Student: The target is GL16454 from the obscura group, possibly just one domain of it: MSFDRNTNNTQEPTAAAASDTREETLVESLMENLVHIRVQQRSSSRKTITTVQGLAAEFDLKKITRACRKEFACNGTVTEHPEQGLVIHLEGDQRENVRQWLIKTDLCKPDQLKVH

The starting binder is a nanobody: AVQLQASGGGFVQPGGSLRLSCAASGFTIDIGTMGWFRQAPGKEREFVSAIIGIEDSTYYADSVKGRFTISRDNSKNTVYLQMNSLRAEDTATYYCAAKGGPREPVDEPESYKYWGQGTQVTVSS

This is the structural model for those sequences.
């Protein structure tokens, strides 16, 4: 599996041996969709940037970014990363604003969101 | 609070057309998901069509494909269902609904948290 799909030594919760039990498959489906909301401080400029990673691939992230720019009065863009996929970047520390907005718009449930 | 107002129903002959409207308040259709369902007397509520705003995609029940078209006007926060080539089996109360969760199926009534009061469509021979 996945090397076995369950032996990924880093033990991340993907793809355990859930194919043999329906309960594990259901749990893995629920956990795979965590959305990570982080803030970074750029060392050279001391400006903060909020990133949003893990939104569903079928979402039009440009619509989300445009709405966030308008709602939070900040700049924002979508970038593509080889390992993280598409990631939204917003100027400033927008972590709580984004969390509340994603819940208010029913794009995410509270338990899908992790704010770092 | 979310409120949905469906309108546009009426009496029509087979082969005719009607356009239903669902005006939403407290819910942004550009991002949110809206669905149309219908219920004939004595039957369970069944899926007709949905539009997923954040994906910009539409879905139809097989029984209405090619005859019904879902669309929206974001400036009026209103979703429409254009119903062409109507048949007797399309007679039902039509309900619009707004979905309450991002990962739930668009074709199940249980996925929808908010419901309008419905509008009657009668296709009479």
């Amino acid at each position: 599996m996945s090397f076995d799909r369950n032996t990924n030594n880093t033990q991340e919760p993907t793809a355990a041996a859930a194919s043999d039990t329906r309960e594990e498959t259901l749990v893995e489906s629920l956990m795979e969709n965590l959305v990570h909301i982080r803030v970074q401080q750029r060392s050279s400029s001391r400006k903060t940037i909020t990133t949003v990673q893990g939104l569903a691939a079928e979402f039009d992230l440009k619509k989300i970014t445009r709405a966030c720019r308008k709602e939070f009065a900040c700049n924002g863009t979508v970038t593509e990363h080889p390992e993280q996929g598409l990631v939204i970047h917003l100027e400033g520390d927008q972590r709580e604003n984004v969390r509340q907005w994603l819940i208010k718009t029913d794009l995410c449930k509270p338990d899908q969101l992790k704010v770092h | 609070a979310v409120q949905l107002q469906a309108s546009g129903g009426g009496f029509v002959q087979p082969g005719g057309s009607l356009r239903l409207s669902c005006a939403a308040s407290g819910f942004t259709i550009d991002i949110g998901t809206m669905g149309w369902f219908r219920q004939a007397p004595g039957k369970e509520r069944e899926f007709v069509s949905a539009i997923i705003g954040i994906e910009d995609s539409t879905y139809y029940a097989d029984s209405v494909k090619g005859r019904f078209t879902i669309s929206r006007d974001n400036s009026k926060n209103t979703v429409y269902l254009q119903m062409n080539s109507l048949r007797a089996e399309d007679t039902a109360t039509y309900y619009c609904a707004a979905k309450g969760g991002p990962r739930e199926p668009v074709d199940e009534p249980e996925s929808y948290k908010y419901w309008g009061q419905g509008t009657q469509v009668t296709v009479s021979s």

How does it sit on the target?

Tutor: It has no reliable predicted placement. All structures and binding effects here come from computation, not laboratory measurement. Numbering runs sequentially along each chain, without an antibody scheme.

Student: The first round makes G100→N in the binder's CDR3, with no established contacts to lose. What happens?

Tutor: It comes out ahead in the prediction and becomes the incumbent, the design that later replacements build on. N100 hydrogen-bonds to the target's K104 backbone and rests against T105 and D106. Its amide probably offers an anchor that glycine lacks.

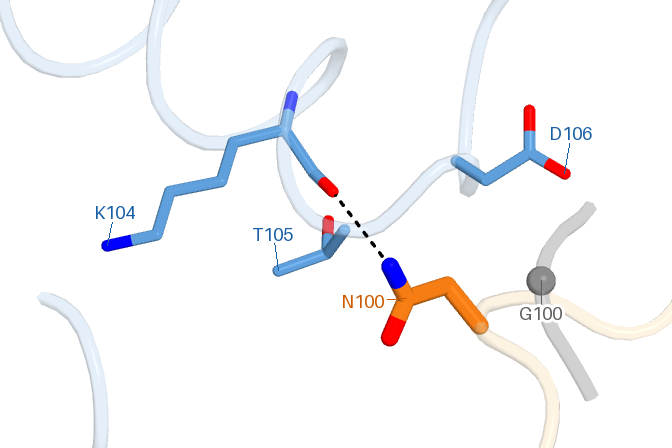
G100→N beside target K104, T105 and D106, with the old residue gray, the new orange and the target blue. Each close-up shows one of several predicted models, with close polar atoms joined by dashes; the text goes by what most predictions agree on, which may be fewer bonds.

Student: D56 in CDR2 forms a salt bridge with target K63 but lies near the like-charged target D60. What about D56→A?

Tutor: Predicted binding is far weaker, with no dependable pose. The bridge seems to outweigh the repulsion here.

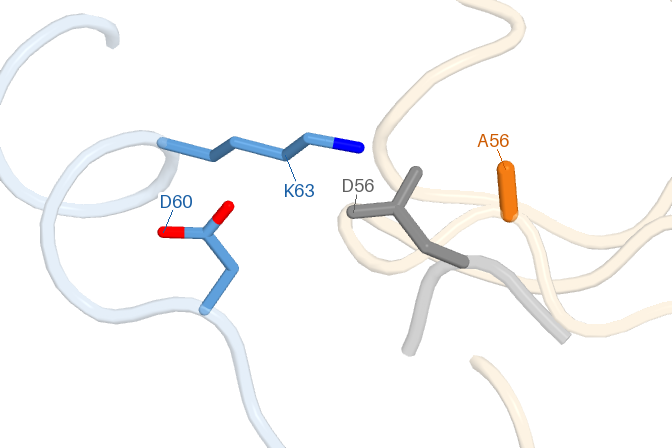
D56→A beside target D60 and K63.

Student: P102 in CDR3 leans on target F59. How does P102→V fare?

Tutor: It falls behind in the prediction, and placement becomes uncertain. Proline's ring may hold the loop in shape.

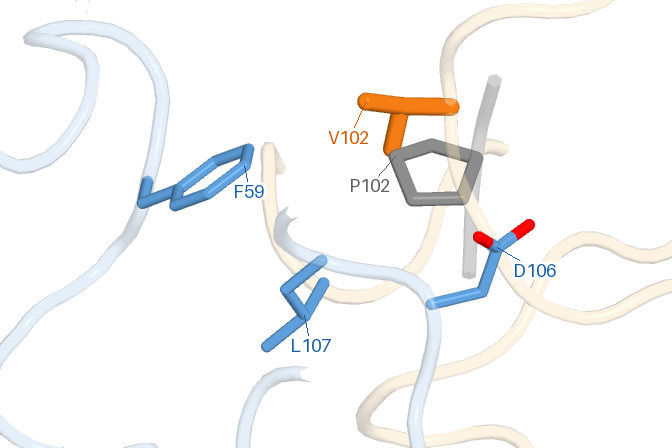
P102→V beside target F59, D106 and L107.

Student: Suppose E55→L, N100→K and P102→V come together. E55 in CDR2 touches the like-charged target E58, N100 meets target K104 through D106, and P102 meets target F59.

Tutor: The combination is computed to be unfavorable and has no clear pose. P102→V already hurts alone, so the other replacements cannot be judged separately.

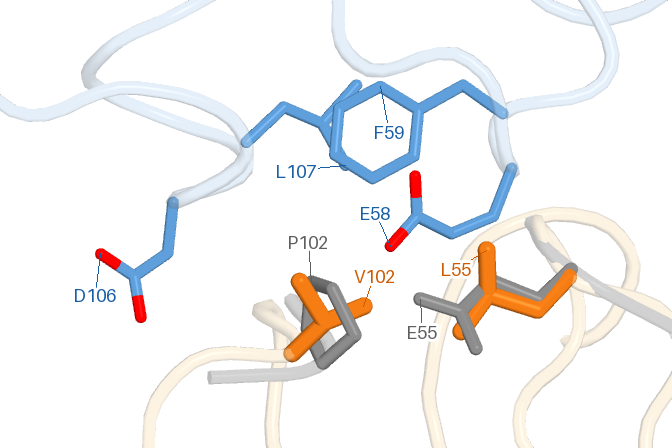
E55→L and P102→V beside target E58, F59, D106 and L107.

Student: And S57→K, at a CDR2 position without a consistent target contact?

Tutor: It is predicted to boost binding and is kept. K57 only grazes target E58, though their opposite charges may help. Binder I31 gains contact with target K63, and binder E55 with target F59, while binder D30 loses a backbone hydrogen bond with target K63.

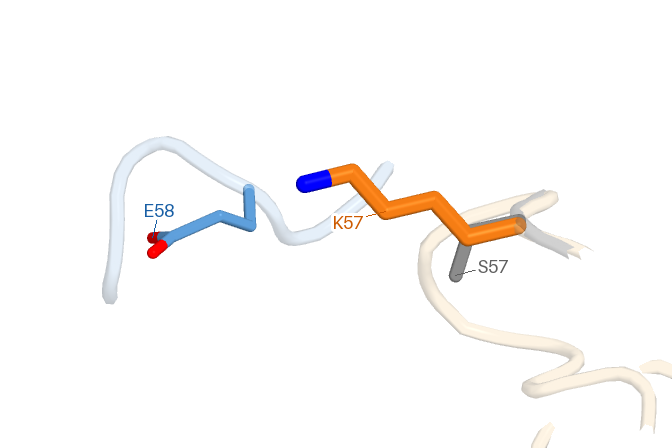
S57→K beside target E58.

Student: I54 in CDR2 nestles against target F59, I64 and L107, and its backbone hydrogen-bonds to that of target D60. What does I54→L do?

Tutor: It comes out far behind in the prediction. Leucine touches target F59, D60, K63 and I64 but loses L107 and the backbone bond. This hydrophobic patch apparently suits isoleucine's branching.

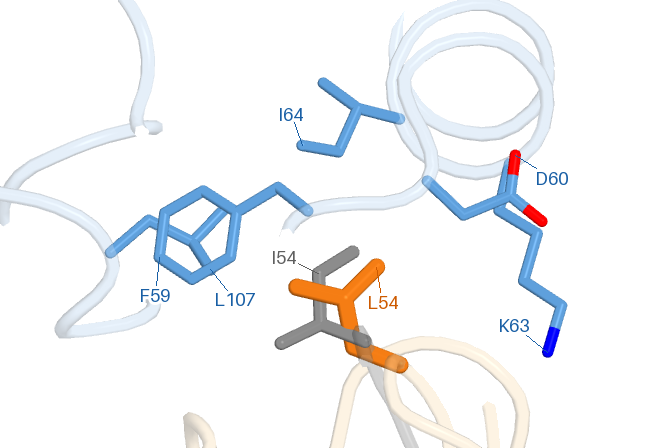
I54→L among target F59, D60, K63, I64 and L107.

Student: R103 in CDR3 lies against target K109 and hydrogen-bonds to target Q112. What follows from R103→I?

Tutor: Predicted binding is weaker. Isoleucine finds no lasting partner, probably lacking arginine's reach and polar tip.

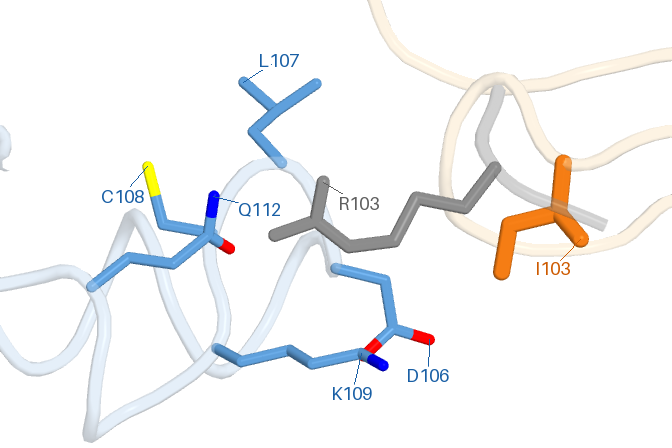
R103→I near target D106 through K109 and Q112.

Student: In the incumbent, N100 rests on target T105. How about N100→L?

Tutor: That is computed to be unfavorable. Leucine still touches T105, while target K63 trades its contact with binder I31 for a backbone bond with binder D30. A polar side chain may suit position 100 better.

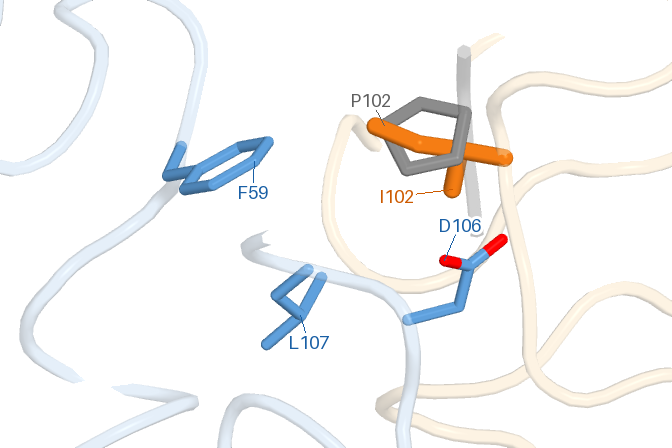
P102→I beside target F59, D106 and L107.

Student: Does E110→G matter, given that this CDR3 glutamate has no regular target partner?

Tutor: Predicted binding is about the same, so the incumbent stays.

Student: Before going further, can we separate the rounds after R103→I? P102→I comes ahead of N100→L in the order, replacing the proline that rests on target F59.

Tutor: P102→I is predicted to diminish binding greatly, leaving no reliable pose. As with valine, hydrophobic bulk seems no substitute for proline's ring. N100→L follows it, with the weaker predicted binding just described.

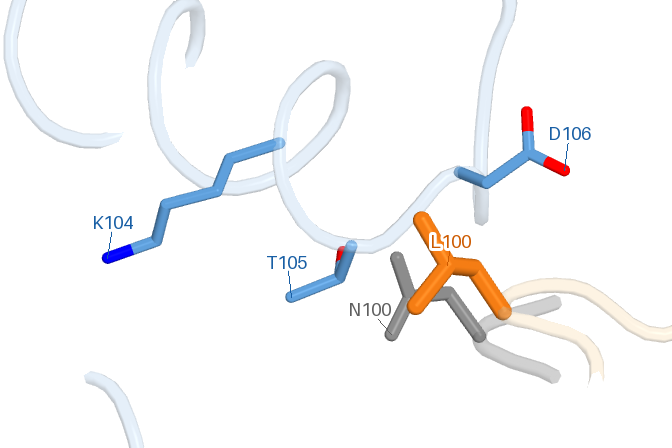
N100→L beside target K104, T105 and D106.

Student: And what are the contacts after E110→G?

Tutor: Glycine also lacks a regular partner, which may explain the neutral prediction. Target K63 again exchanges its contact with binder I31 for the backbone bond with binder D30, so that exchange alone need not be costly.

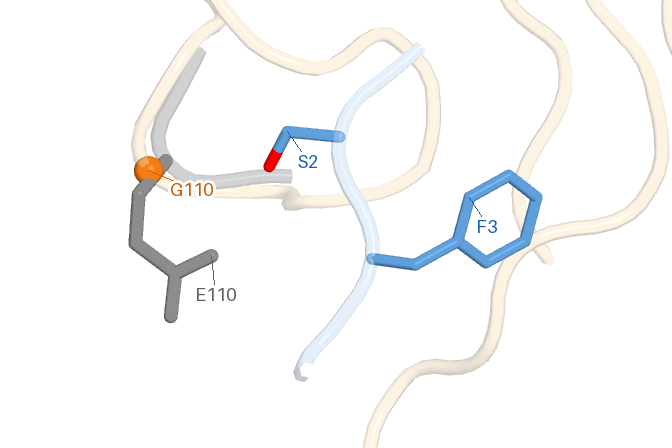
E110→G with target S2 and F3.

Student: P102→V returns, now alongside K57, again replacing the proline against target F59. What is the result?

Tutor: Predicted binding is much weaker, and the placement is unresolved. The case for proline holds in this background too.

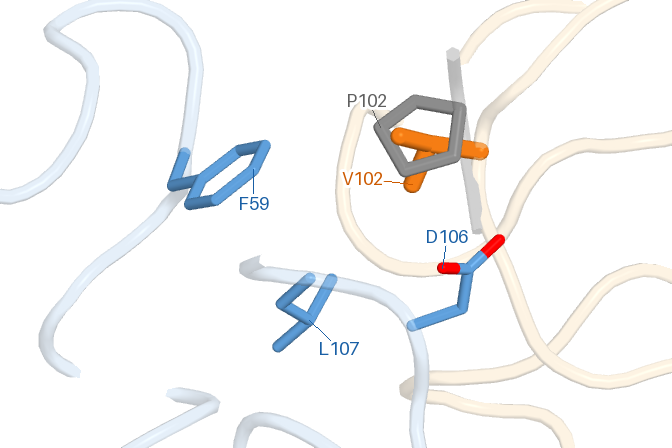
P102→V near target F59, D106 and L107.

Student: What about E104→L, at a CDR3 position with no persistent contact?

Tutor: The prediction is essentially level, and E104 stays. Leucine likewise finds nothing to hold.

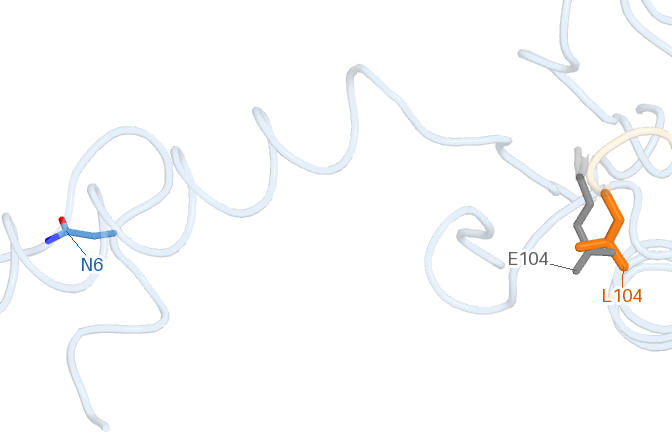
E104→L with target N6.

Student: N100→F puts a ring where asparagine meets target T105. How does that go?

Tutor: It is predicted to diminish binding. Phenylalanine keeps the T105 contact, so contacts alone don't explain it, but like leucine it suggests a preference for a small polar residue.

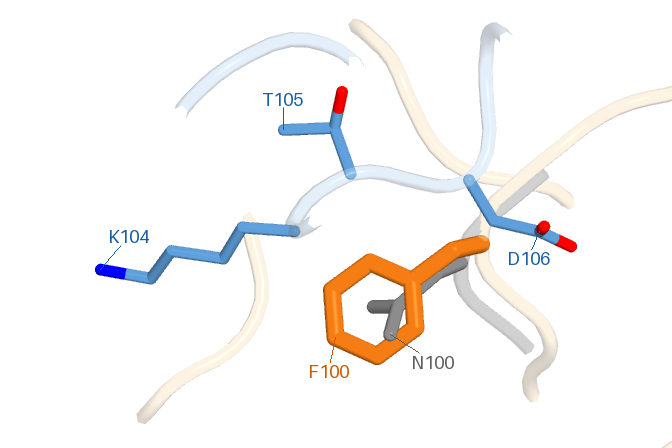
N100→F beside target K104, T105 and D106.

Student: I31 in CDR1 touches target K63 and T105. What does I31→V change?

Tutor: It is computed to be strongly unfavorable. Valine merely brushes target K63 and L107, and is probably too short to fill the space.

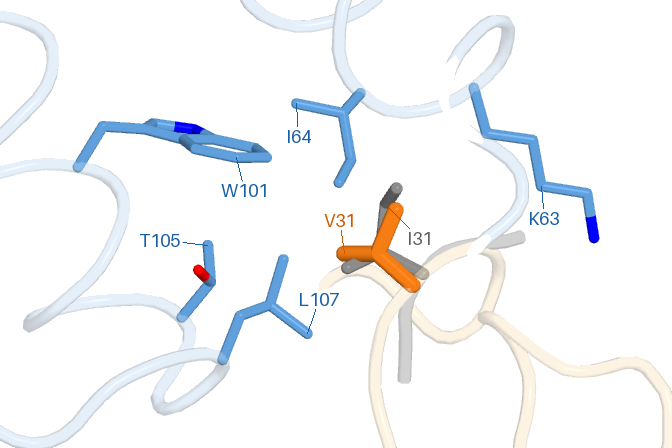
I31→V among target K63, I64, W101, T105 and L107.

Student: T28, also in CDR1, has no stable target contact. And T28→N?

Tutor: It comes out ahead in the prediction and joins the incumbent. N28 only skims target A67, too little to explain the gain.

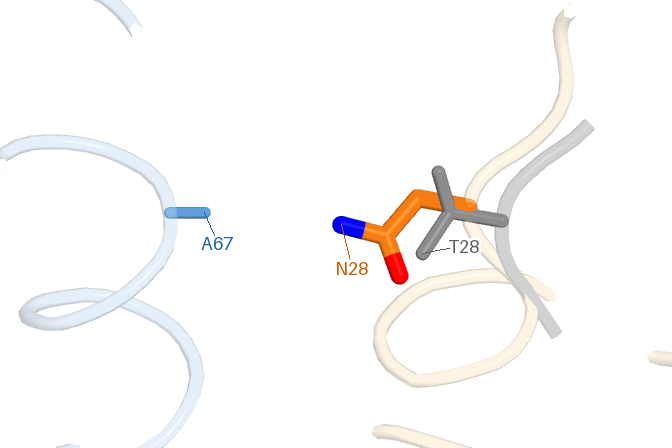
T28→N near target A67.

Student: G101 in CDR3 shares a backbone hydrogen bond with target T105. What happens with G101→H?

Tutor: It lands far behind in the prediction. Histidine touches target D106 and K109, but the bond disappears and the pose shifts. Binder I31 loses target T105, and binder R103 loses target D106. Glycine likely permits a close approach that histidine obstructs.

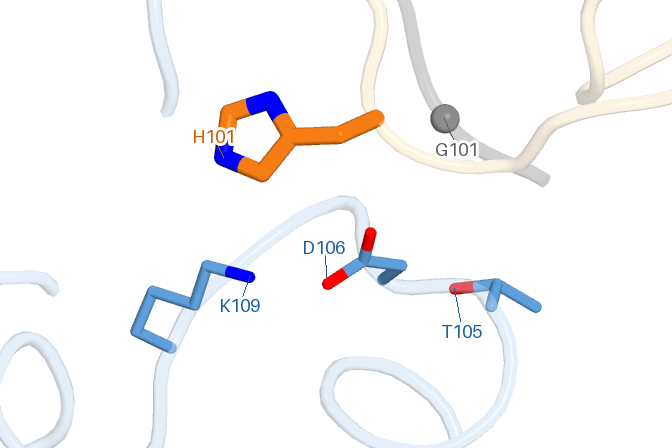
G101→H beside target T105, D106 and K109.

Student: This round combines E55→I, E104→D and E108→R. E55 sits against the like-charged target E58, while the two CDR3 glutamates have no steady partners.

Tutor: Predicted binding is stronger, and all three are carried forward. I55 lies against target E58 and F59, D104 stays free, and R108 nears the like-charged target R22. The pose shifts: binder I31 gains target I64, binder D56 leaves target D60 and K63, and binder R103 stops packing against target D106. Swapping repulsion for hydrophobic contact at 55 is a plausible reason, but no replacement is isolated.

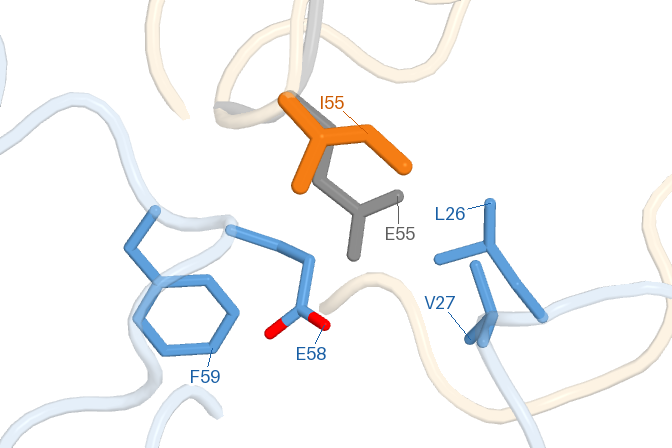
E55→I with target L26, V27, E58 and F59.

Student: K99 in CDR3 makes no sustained target contact. How does K99→R compare?

Tutor: It is computed to be favorable and is kept. R99 makes none either, but the pose shifts and binder D56 regains its salt bridge with target K63, near target D60. The effect may be indirect, through loop shape.

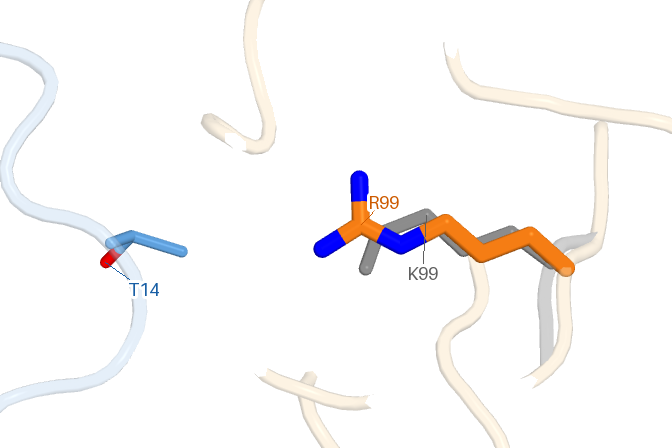
K99→R with target T14.

Student: Which design is best overall?

Tutor: The one carrying T28→N, E55→I, S57→K, K99→R, G100→N, E104→D and E108→R. It comes out far ahead of the start in the prediction, with a confidently modelled interface: AVQLQASGGGFVQPGGSLRLSCAASGFNIDIGTMGWFRQAPGKEREFVSAIIGIIDKTYYADSVKGRFTISRDNSKNTVYLQMNSLRAEDTATYYCAARNGPRDPVDRPESYKYWGQGTQVTVSS

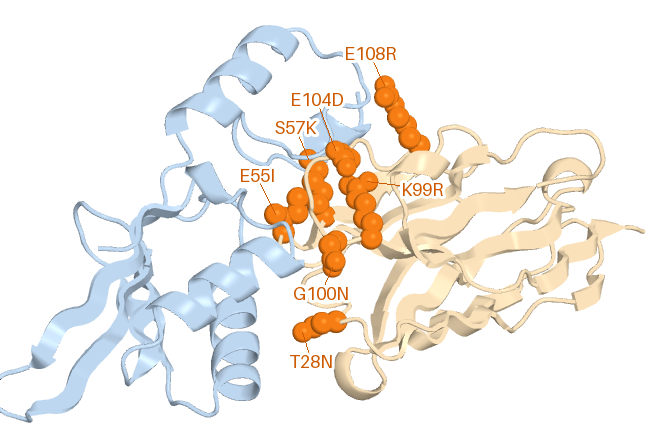
The final complex, with the target pale blue, the binder pale orange and the changed side chains as orange spheres.

Student: So what does this target want from a binder?

Tutor: The predictions favor closely fitted hydrophobic residues at the center. Binder I54 covers target F59, I64 and L107 while bonding to the D60 backbone. Binder I31 meets the target's helical K63, I64, W101 and T105, plus L107. Binder I55 extends the patch over target E58 and F59, though its own contribution is uncertain.

In CDR3, they favor a small polar N100 bonding to the target's K104 backbone, G101 bonding to the target's T105 backbone, a rigid P102 on target F59 and L107, and a long polar R103 reaching the target's L107 backbone. They also favor acidic partners for target K63: binder D56 bridges to it, as does binder D30, which also pairs with target R66 but is never varied. Binder N28, K57 and R99 are predicted to help despite little direct contact.

The predictions argue against reshaping I54, shortening I31, removing D56's charge, putting bulky hydrophobic residues at 100, crowding position 101, or trading P102 or R103 for branched hydrophobic residues.